# Designing a minibinder for an Hpt domain

The surface our binder covers is a stretch of helices on an Hpt domain-containing protein from Sphaerotilaceae. It includes a hydrophobic patch of leucine, valine and phenylalanine, next to a polar region of serines, histidines and charged side chains. The binder, 94 residues long, meets it with helices 3 and 4.

Target sequence: MCTCTMVLAPWNLCISSRCPPTPPKLHLWDTCERSPMTAPPTADLLDPEAIQRLRELDPSGDNKLLERVVAAFSSSLERLLPDLARARATTELDLAAIRHVSHTLKSSSASLGAMALSARCADIEAQAREGRAEGLNEQVDAMLQDIQQVRAALAALL

Starting binder: QSIEAMRRAFDAIAGRDEDAISDDVLERVERIIEEGARGGAPEDDVVYRVDDLLAEAARRTSSPERREAGLWLALNADKYQDVVRRVLRERRAA

This is the structural model for those sequences.
């Protein structure tokens, strides 16, 4: 059981066992390199079946559906992220605004197959609805990281 | 009347000439708005119930056309939320 070492170590070291073919000493810098050489696989961030359903709506690509979907998601973020920044601008969080942004992103991210982002949005929405600000700002930070990864994954599909 | 105007708005937002959502789903949207108007519910609670209903409808439909319409509604939620708020306010003023 390698649990406590995995928690403290950089990402790669925490995930894999340190068995003989394990994180050889050559892999220590891999865990220190937080930026992957490539983006996380699209399948980890976007449900492949959801993406396939999108492609099937425009199999020839003639209608530029995927490009239009990515543009629409980006436009939605351009409207929502400033509202989120304003909601966090003071020490007292604007929970109604956080609820609104997370609620809206919950649905749009699910439509794109970004199910981990959608689940986090649902958790943030529920906490904001309940009036519980404790730990919420940290969850919003995590949501923002998820959003950037999803944006990169969507751009990679083009 | 206001329900037909709402249907046309949903169709336009989804980029369709007609039938972005089924008659059953539209009727359920109207019921949510009517109950919210009658009960004095906060606007956001009514809007979010409609959002959740539209998302569920898009997941459940066997129609590829309505699944695509649901996608565009979800990506343009601010626009149809404004429509729902306007209808809600009209019902409360009546």
């Amino acid at each position: 059981m390698c649990t406590c070492t995995m928690v403290l170590a950089p990402w790669n070291l925490c995930i894999s066992s340190r068995c003989p073919p394990t994180p050889p000493k050559l892999h220590l810098w891999d865990t220190c390199e937080r930026s992957p050489m490539t983006a996380p696989p699209t399948a980890d961030l976007l449900d492949p079946e959801a993406i396939q359903r999108l492609r099937e709506l425009d199999p020839s690509g003639d209608n530029k559906l995927l490009e239009r979907v990515v543009a629409a998601f980006s436009s939605s973020l351009e409207r929502l992220l400033p509202d989120l920044a304003r909601a966090r601008a003071t020490t007292e969080l604007d929970l109604a605004a956080i609820r609104h942004v997370s609620h809206t992103l919950k649905s749009s991210s699910a439509s794109l197959g970004a199910m981990a982002l959608s689940a986090r949005c649902a958790d943030i929405e529920a906490q904001a609805r309940e009036g519980r600000a404790e730990g919420l700002n940290e969850q919003v930070d995590a949501m923002l990281q998820d959003i950037q990864q999803v944006r990169a994954a969507l751009a990679a599909l083009l | 009347q206001s329900i037909e105007a709402m249907r046309r708005a949903f169709d336009a937002i989804a980029g369709r000439d007609e039938d972005a959502i089924s008659d059953d789903v539209l009727e359920r949207v109207e019921r949510i708005i009517e109950e919210g108007a009658r009960g004095g519910a906060p606007e956001d609670d009514v809007v979010y119930r409609v959002d959740d209903l539209l998302a569920e409808a898009a997941r459940r439909t066997s129609s590829p056309e309505r699944r695509e319409a649901g996608l565009w509604l979800a990506l343009n939620a601010d626009k149809y939320q404004d429509v729902v708020r306007r209808v809600l306010r009209e019902r409360r003023a009546a």

Every structure and binding outcome here comes from prediction, with nothing measured. Each trial mutates the baseline, the best binder so far, and is compared with it. Mutations are always in the binder and are kept only where stated.

## Trial 1: G39→S, R49→D, L73→V

These positions, in helices 2, 3 and 4, have no steady contact with the target. For binding, the mutations are predicted to be inconsequential. The new residues also stay off the interface, and small contact shifts elsewhere bring no net gain.

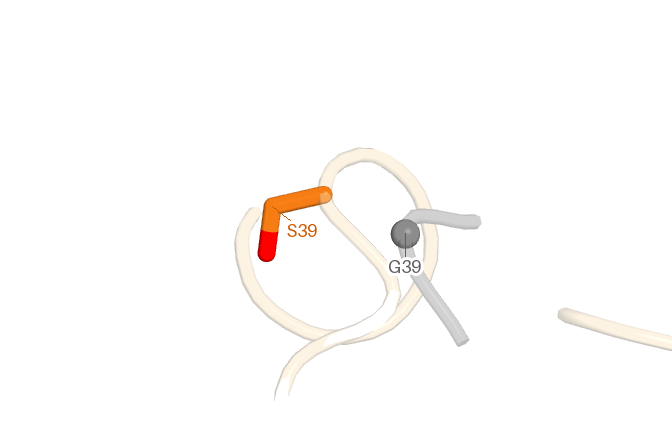
G39→S, with no target residue near enough to draw; close-ups show old side chains in gray, new ones in orange and target residues in blue. Only one of the repeated predictions is pictured each time, with dashes for its possible hydrogen bonds; some don't hold up in repeat predictions, and the text doesn't count them.

## Trial 2: Y48→Q, E68→K, A74→G, D78→E

Y48, in helix 3, lies against target R99, H100 and H103, hydrogen-bonding to H100. In helix 4, E68 touches target L57, A74 grazes the target's serines, and D78 forms a salt bridge with target R79.

Predicted binding deteriorates sharply versus the baseline. Q48 keeps target H103 and bonds to R129, but gives up R99 and H100. K68 and E78 retain their partners, while binder D52 loses its salt bridge. Losing the broad aromatic ring is a plausible cause, though it is not isolated.

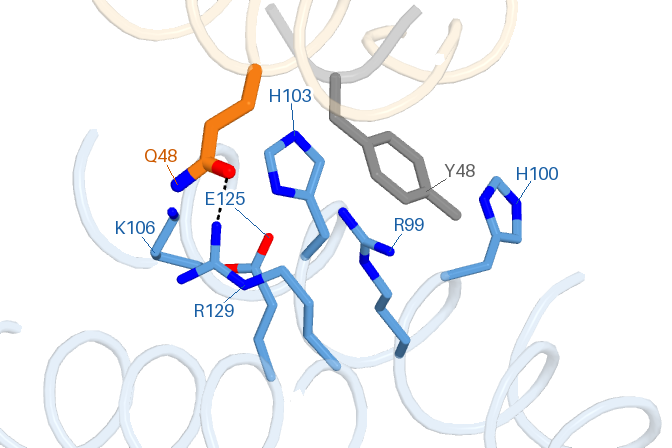
Y48→Q with target R99, H100, H103 and R129.

## Trial 3: P64→L, A74→L, D78→Q, Q81→H

All sit in helix 4. D78 pairs with target R79; P64 only brushes target L57, A74 the serines, and Q81 target H100 and T104.

With these mutations, the complex is expected to form less readily. L64 now rests on target L57, but L74 and H81 add little. Neutral Q78 cannot keep the salt bridge, which may contribute to the loss.

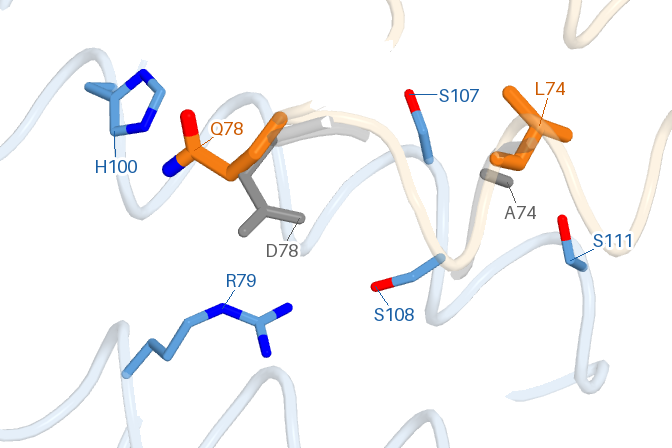
D78→Q and A74→L with target R79, H100, S107, S108 and S111.

## Trial 4: D52→K, E68→S, L71→E, R85→K

D52, in helix 3, pairs with target K106. Along helix 4, E68 touches target L57, L71 nestles against target L54, V69 and S111, and R85 skims target H100.

For binding, the set is predicted to be very harmful. No reliable complex emerges, so new contacts cannot be read. Likely problems are a lysine facing target K106 and a carboxylate in the hydrophobic patch.

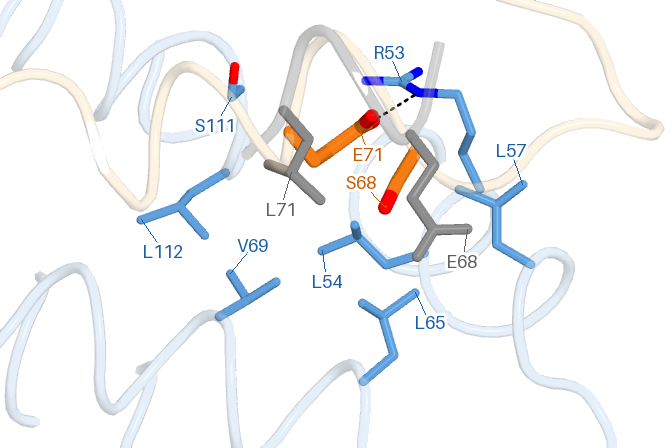
L71→E and E68→S with target L54, L57, V69 and S111.

## Trial 5: D45→E, Y48→T, P64→I, L75→D

D45, in helix 3, pairs with target R99, beside Y48 on the histidines. P64 grazes target L57, and L75, in helix 4, covers target V69, A72 and F73.

Modelled binding falls far below the baseline, with no dependable placement of the binder. Burying an aspartate's charge at 75 is probably costly, and threonine offers much less surface than Y48.

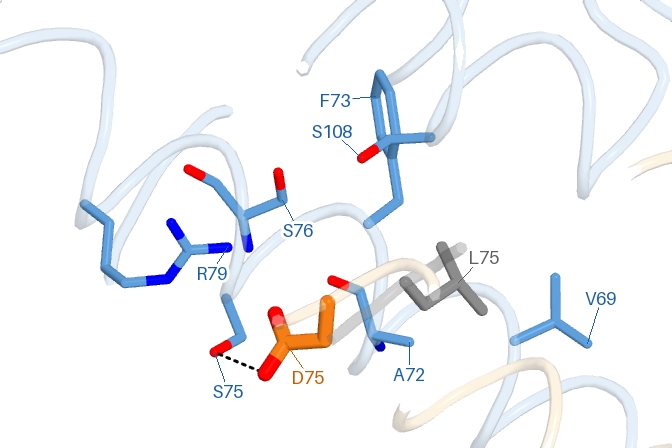
L75→D with target V69, A72 and F73.

## Trial 6: D17→K, L71→I, K79→Y

L71 contacts target L54, V69 and S111. Binder D17, in a loop, and K79, in helix 4, have no lasting target contact.

The mutated binder is expected to form its complex more readily, and it becomes the baseline. I71 keeps target L54 and V69, while binder Y79 lies against target R79, a pairing that suits an aromatic ring. Binder E68, A74 and L75 gain target L65, S107 and S108, respectively. Helix 4 may be seated better, but no single mutation can take the credit.

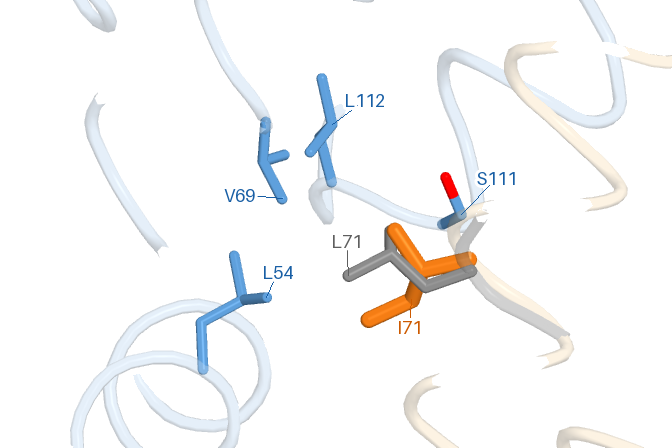
L71→I with target L54, V69, S111 and L112.

## Trial 7: D52→W, I71→H, L75→T

D52 pairs with target K106, while I71 and L75 share the hydrophobic patch around target V69.

The predicted effect on binding is severely harmful, and the binder finds no convincing position. Removing a charge partner while making both patch residues more polar probably weakens two regions at once.

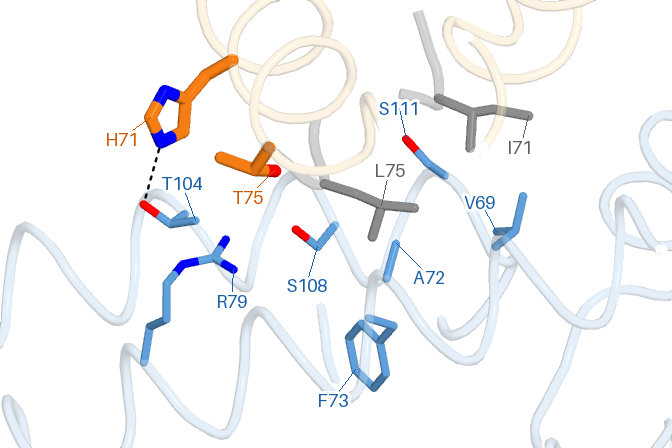
L75→T and I71→H with target V69, A72, F73 and S111.

## Trial 8: V29→A, R31→E, R49→A, Y80→V

V29 and R31 lie in helix 2, R49 in helix 3 and Y80 in helix 4. None steadily touches the target.

Predicted binding improves over the baseline, and all four mutations are carried forward. The new residues make no steady contacts either, so any effect is presumably indirect. Binder Q81 gains a hydrogen bond to target T104, although D52 now sits near the like-charged target E125. The contacts do not fully explain the gain.

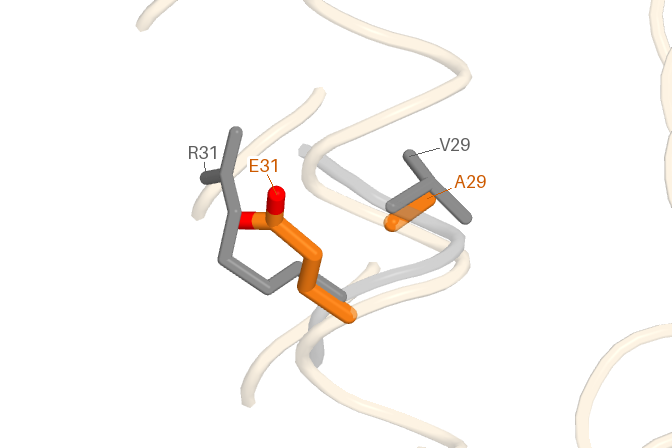
V29→A and R31→E, with no target residue near enough to draw.

## Trial 9: V25→T, W72→E, R91→V, A94→Q

W72, in helix 4, spreads across target L65, R68 and V69. The other positions are off the interface.

After these mutations, the complex is expected to form much less readily. E72 makes a salt bridge with target R68 but abandons L65 and V69, and binder I71 also leaves target V69. A charge pair seems a poor substitute for tryptophan's large nonpolar face.

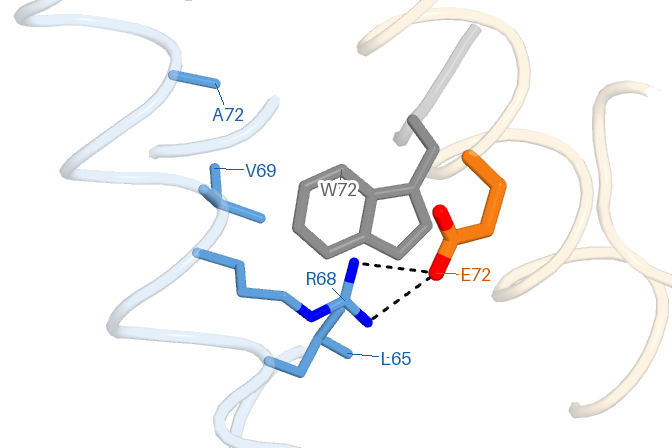
W72→E with target L65, R68, V69 and A72.

## Trial 10: S2→G, E31→R, G39→S

These residues of helices 1 and 2 do not engage the target. For binding, the mutations are predicted to make little difference, and the replacements also stay clear. Since R31 returns without evident cost, R31→E is unlikely to explain trial 8 alone.

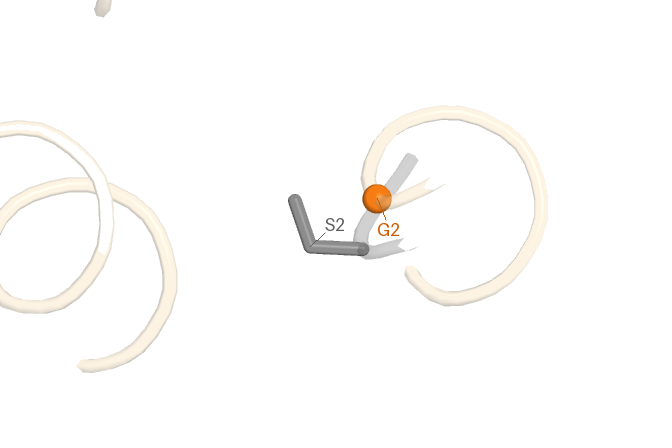
S2→G, with no target residue near enough to draw.

## Trial 11: K17→S, I71→L, V80→S

In the current baseline, I71 touches target V69 and S111; K17 and V80 have no steady partner.

Computed binding holds steady. L71 keeps both contacts and adds target L54, while binder E68 leaves target L65. Either aliphatic residue seems to suit position 71, which cautions against crediting isoleucine for trial 6.

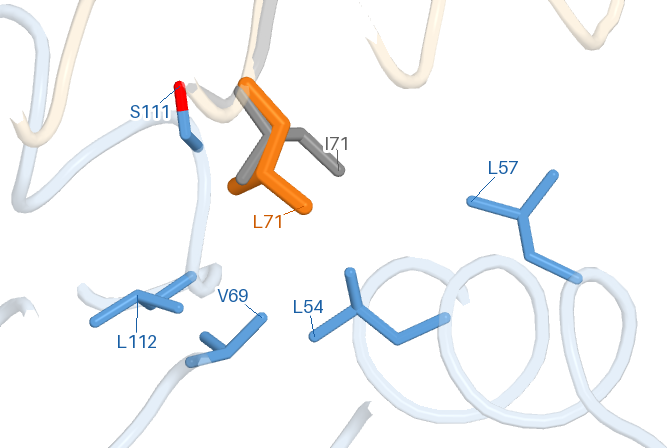
I71→L with target L54, V69 and S111.

## Trial 12: D44→N, L75→N, D78→E

D44, in helix 3, grazes target R99. L75 covers target V69, A72 and F73, and D78 pairs with target R79.

This binder is expected to form its complex about as readily as the baseline. N75 trades the hydrophobic contacts for target S108 and a hydrogen bond to S111. E78 keeps the salt bridge and bonds to target H100, though it nears target D83. These polar bonds may offset the lost packing, so leucine is not indispensable at 75.

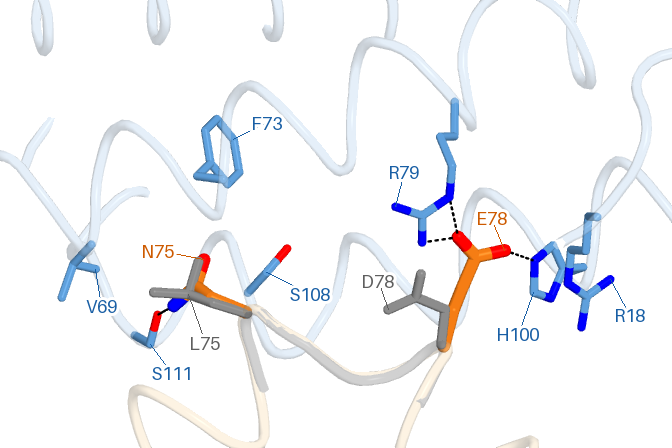
L75→N and D78→E with target V69, F73, R79, H100, S108 and S111, the old binder overlaid on the new pose.

## Trial 13: E27→R, E65→R, I71→L, W72→L

E27 and E65 are off the interface. I71 touches target V69 and S111, and W72 spans target L65, R68 and V69.

For binding, the combination is predicted to be harmful. L71 keeps its partners, but L72 holds none, and a new salt bridge from binder E68 to target R68 does not compensate. Since L71 was tolerated in trial 11, suspicion falls on position 72, where leucine may lack the reach.

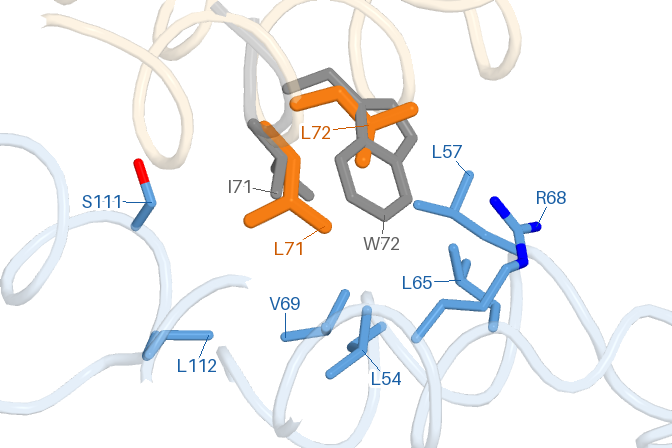
I71→L and W72→L with target L65, R68, V69 and S111.

## Trial 14: D52→H, P64→H, A74→L

D52 sits by target K106 and E125, P64 brushes target L57, and A74 rests on target S107.

Predicted binding deteriorates versus the baseline. H64 gains target L57, but H52 has no steady partner, L74 merely skims the serines, and binder I71 slips off target V69 and S111. The missing salt bridge may matter, as may extra bulk at 74, also present in trial 3.

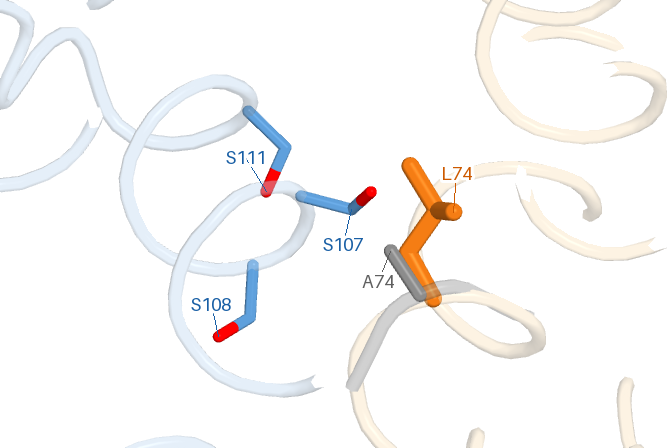
A74→L with target S107, S108 and S111.

## Trial 15: D51→T, D52→H, Q81→S

D51, in helix 3, hydrogen-bonds to target H103, D52 pairs with target K106, and Q81 bonds to target H100 and T104.

With these mutations, the complex is expected to form far less readily, and no trustworthy pose appears. H52 was also in trial 14's milder loss, suggesting that the changes at 51 and 81 further weaken the polar network.

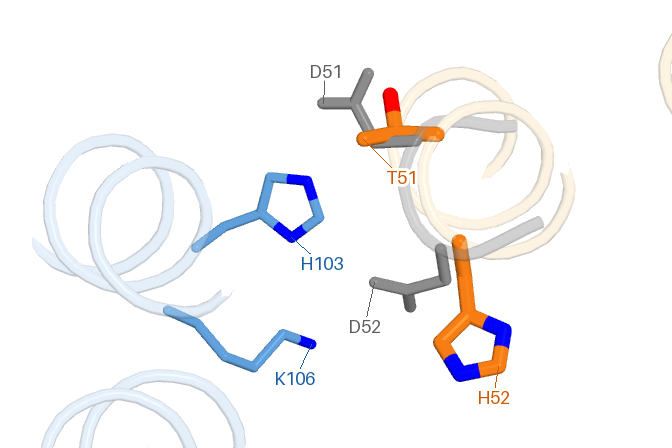
D52→H and D51→T with target H103 and K106, the variant overlaid on the earlier design's pose.

## Trial 16: Y48→H, A55→Y, E68→M, L75→W

Y48 lies on target R99 and the histidines, and A55, in helix 3, grazes target S107. E68 touches target L57 and L65, and L75 covers target V69, A72 and F73.

The predicted effect on binding is strongly harmful. H48 keeps the tyrosine's contacts, Y55 reaches target S107 and A110, and M68 retains only target L57. W75 keeps target V69 and turns toward S108, S111 and L112. The whole binder shifts, perhaps pushed by the larger rings: new contacts need not mean a better fit.

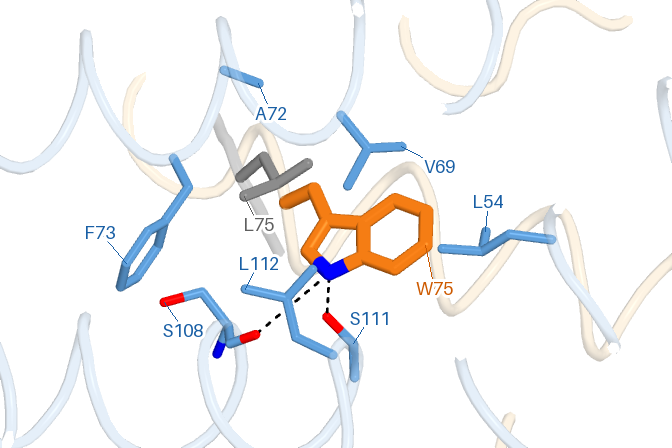
L75→W with target V69, A72, F73, S108, S111 and L112.

## Trial 17: Y48→W, E68→D, L75→I

Y48 packs against and hydrogen-bonds to target H100, E68 reaches target L57 and L65, and L75 extends to target F73.

Modelled binding drops steeply from the baseline. W48 keeps the packing without the hydrogen bond, D68 loses target L65, and I75 loses target F73 while gaining a backbone bond to target S76. Small mismatches may be adding up, despite the conservative chemistry.

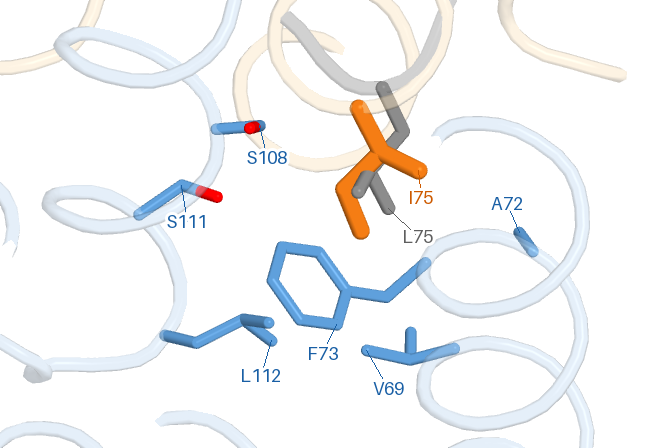
L75→I with target V69, A72 and F73.

## Trial 18: I21→V, I33→V, W72→E, A94→Q

Of these residues, only W72 contacts the target, at L65, R68 and V69.

The complex is expected to form less readily. E72 hardly reaches target R68, and binder Q81 loses its bond to target T104. The penalty is smaller than in trial 9, but both point to the missing tryptophan.

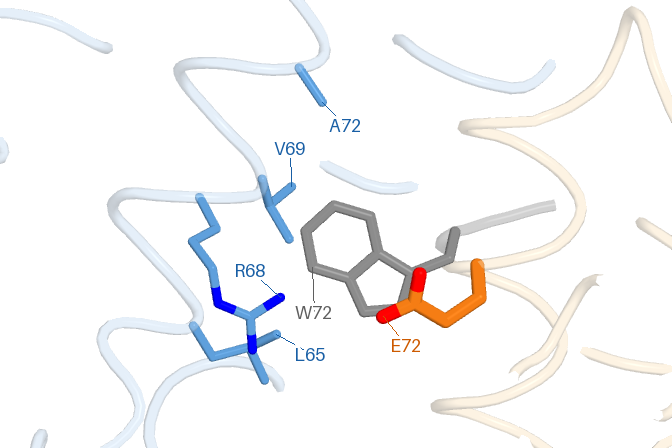
W72→E with target L65, R68, V69 and A72.

## The final design

The best design comes from trial 8. It has a confidently modelled interface and is predicted to bind better than the start, carrying D17→K, V29→A, R31→E, R49→A, L71→I, K79→Y and Y80→V.

Final binder: QSIEAMRRAFDAIAGRKEDAISDDVLERAEEIIEEGARGGAPEDDVVYAVDDLLAEAARRTSSPERREAGIWLALNADYVQDVVRRVLRERRAA

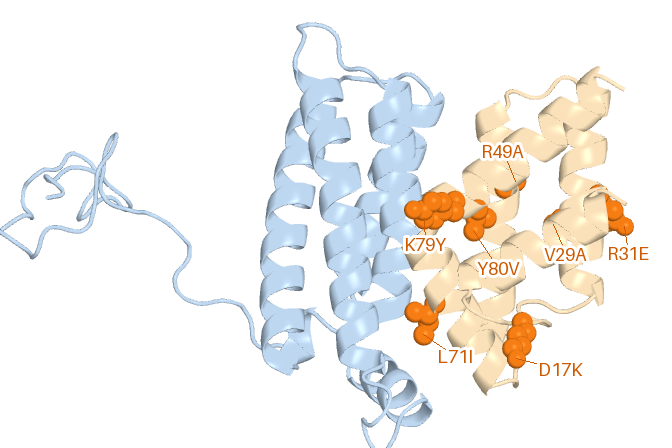
The final complex, with the target pale blue, the binder pale orange and side chains that differ from the start as orange spheres.

## What this target wants

On the hydrophobic patch, the predictions favor tryptophan at binder position 72, covering target L65, R68 and V69, with isoleucine or leucine at 71. Leucine suits 75, although asparagine is tolerated alongside D44→N and D78→E. E68 lies along target L57 and L65, and small A74 fits against target S107.

On the polar side, they favor binder Y48 against the target's histidines and acidic residues facing its positive charges: D45 at target R99, D52 at target K106, and aspartate or glutamate at 78 for target R79. Binder D51 and Q81 supply hydrogen bonds to target H103, H100 and T104.

The predictions argue against shrinking W72, putting acids at 71 or 75, adding bulk at 74 or 75, and replacing Y48, D52 or E68. Because every trial combines mutations, these preferences are inferences, with the clearest support for keeping W72.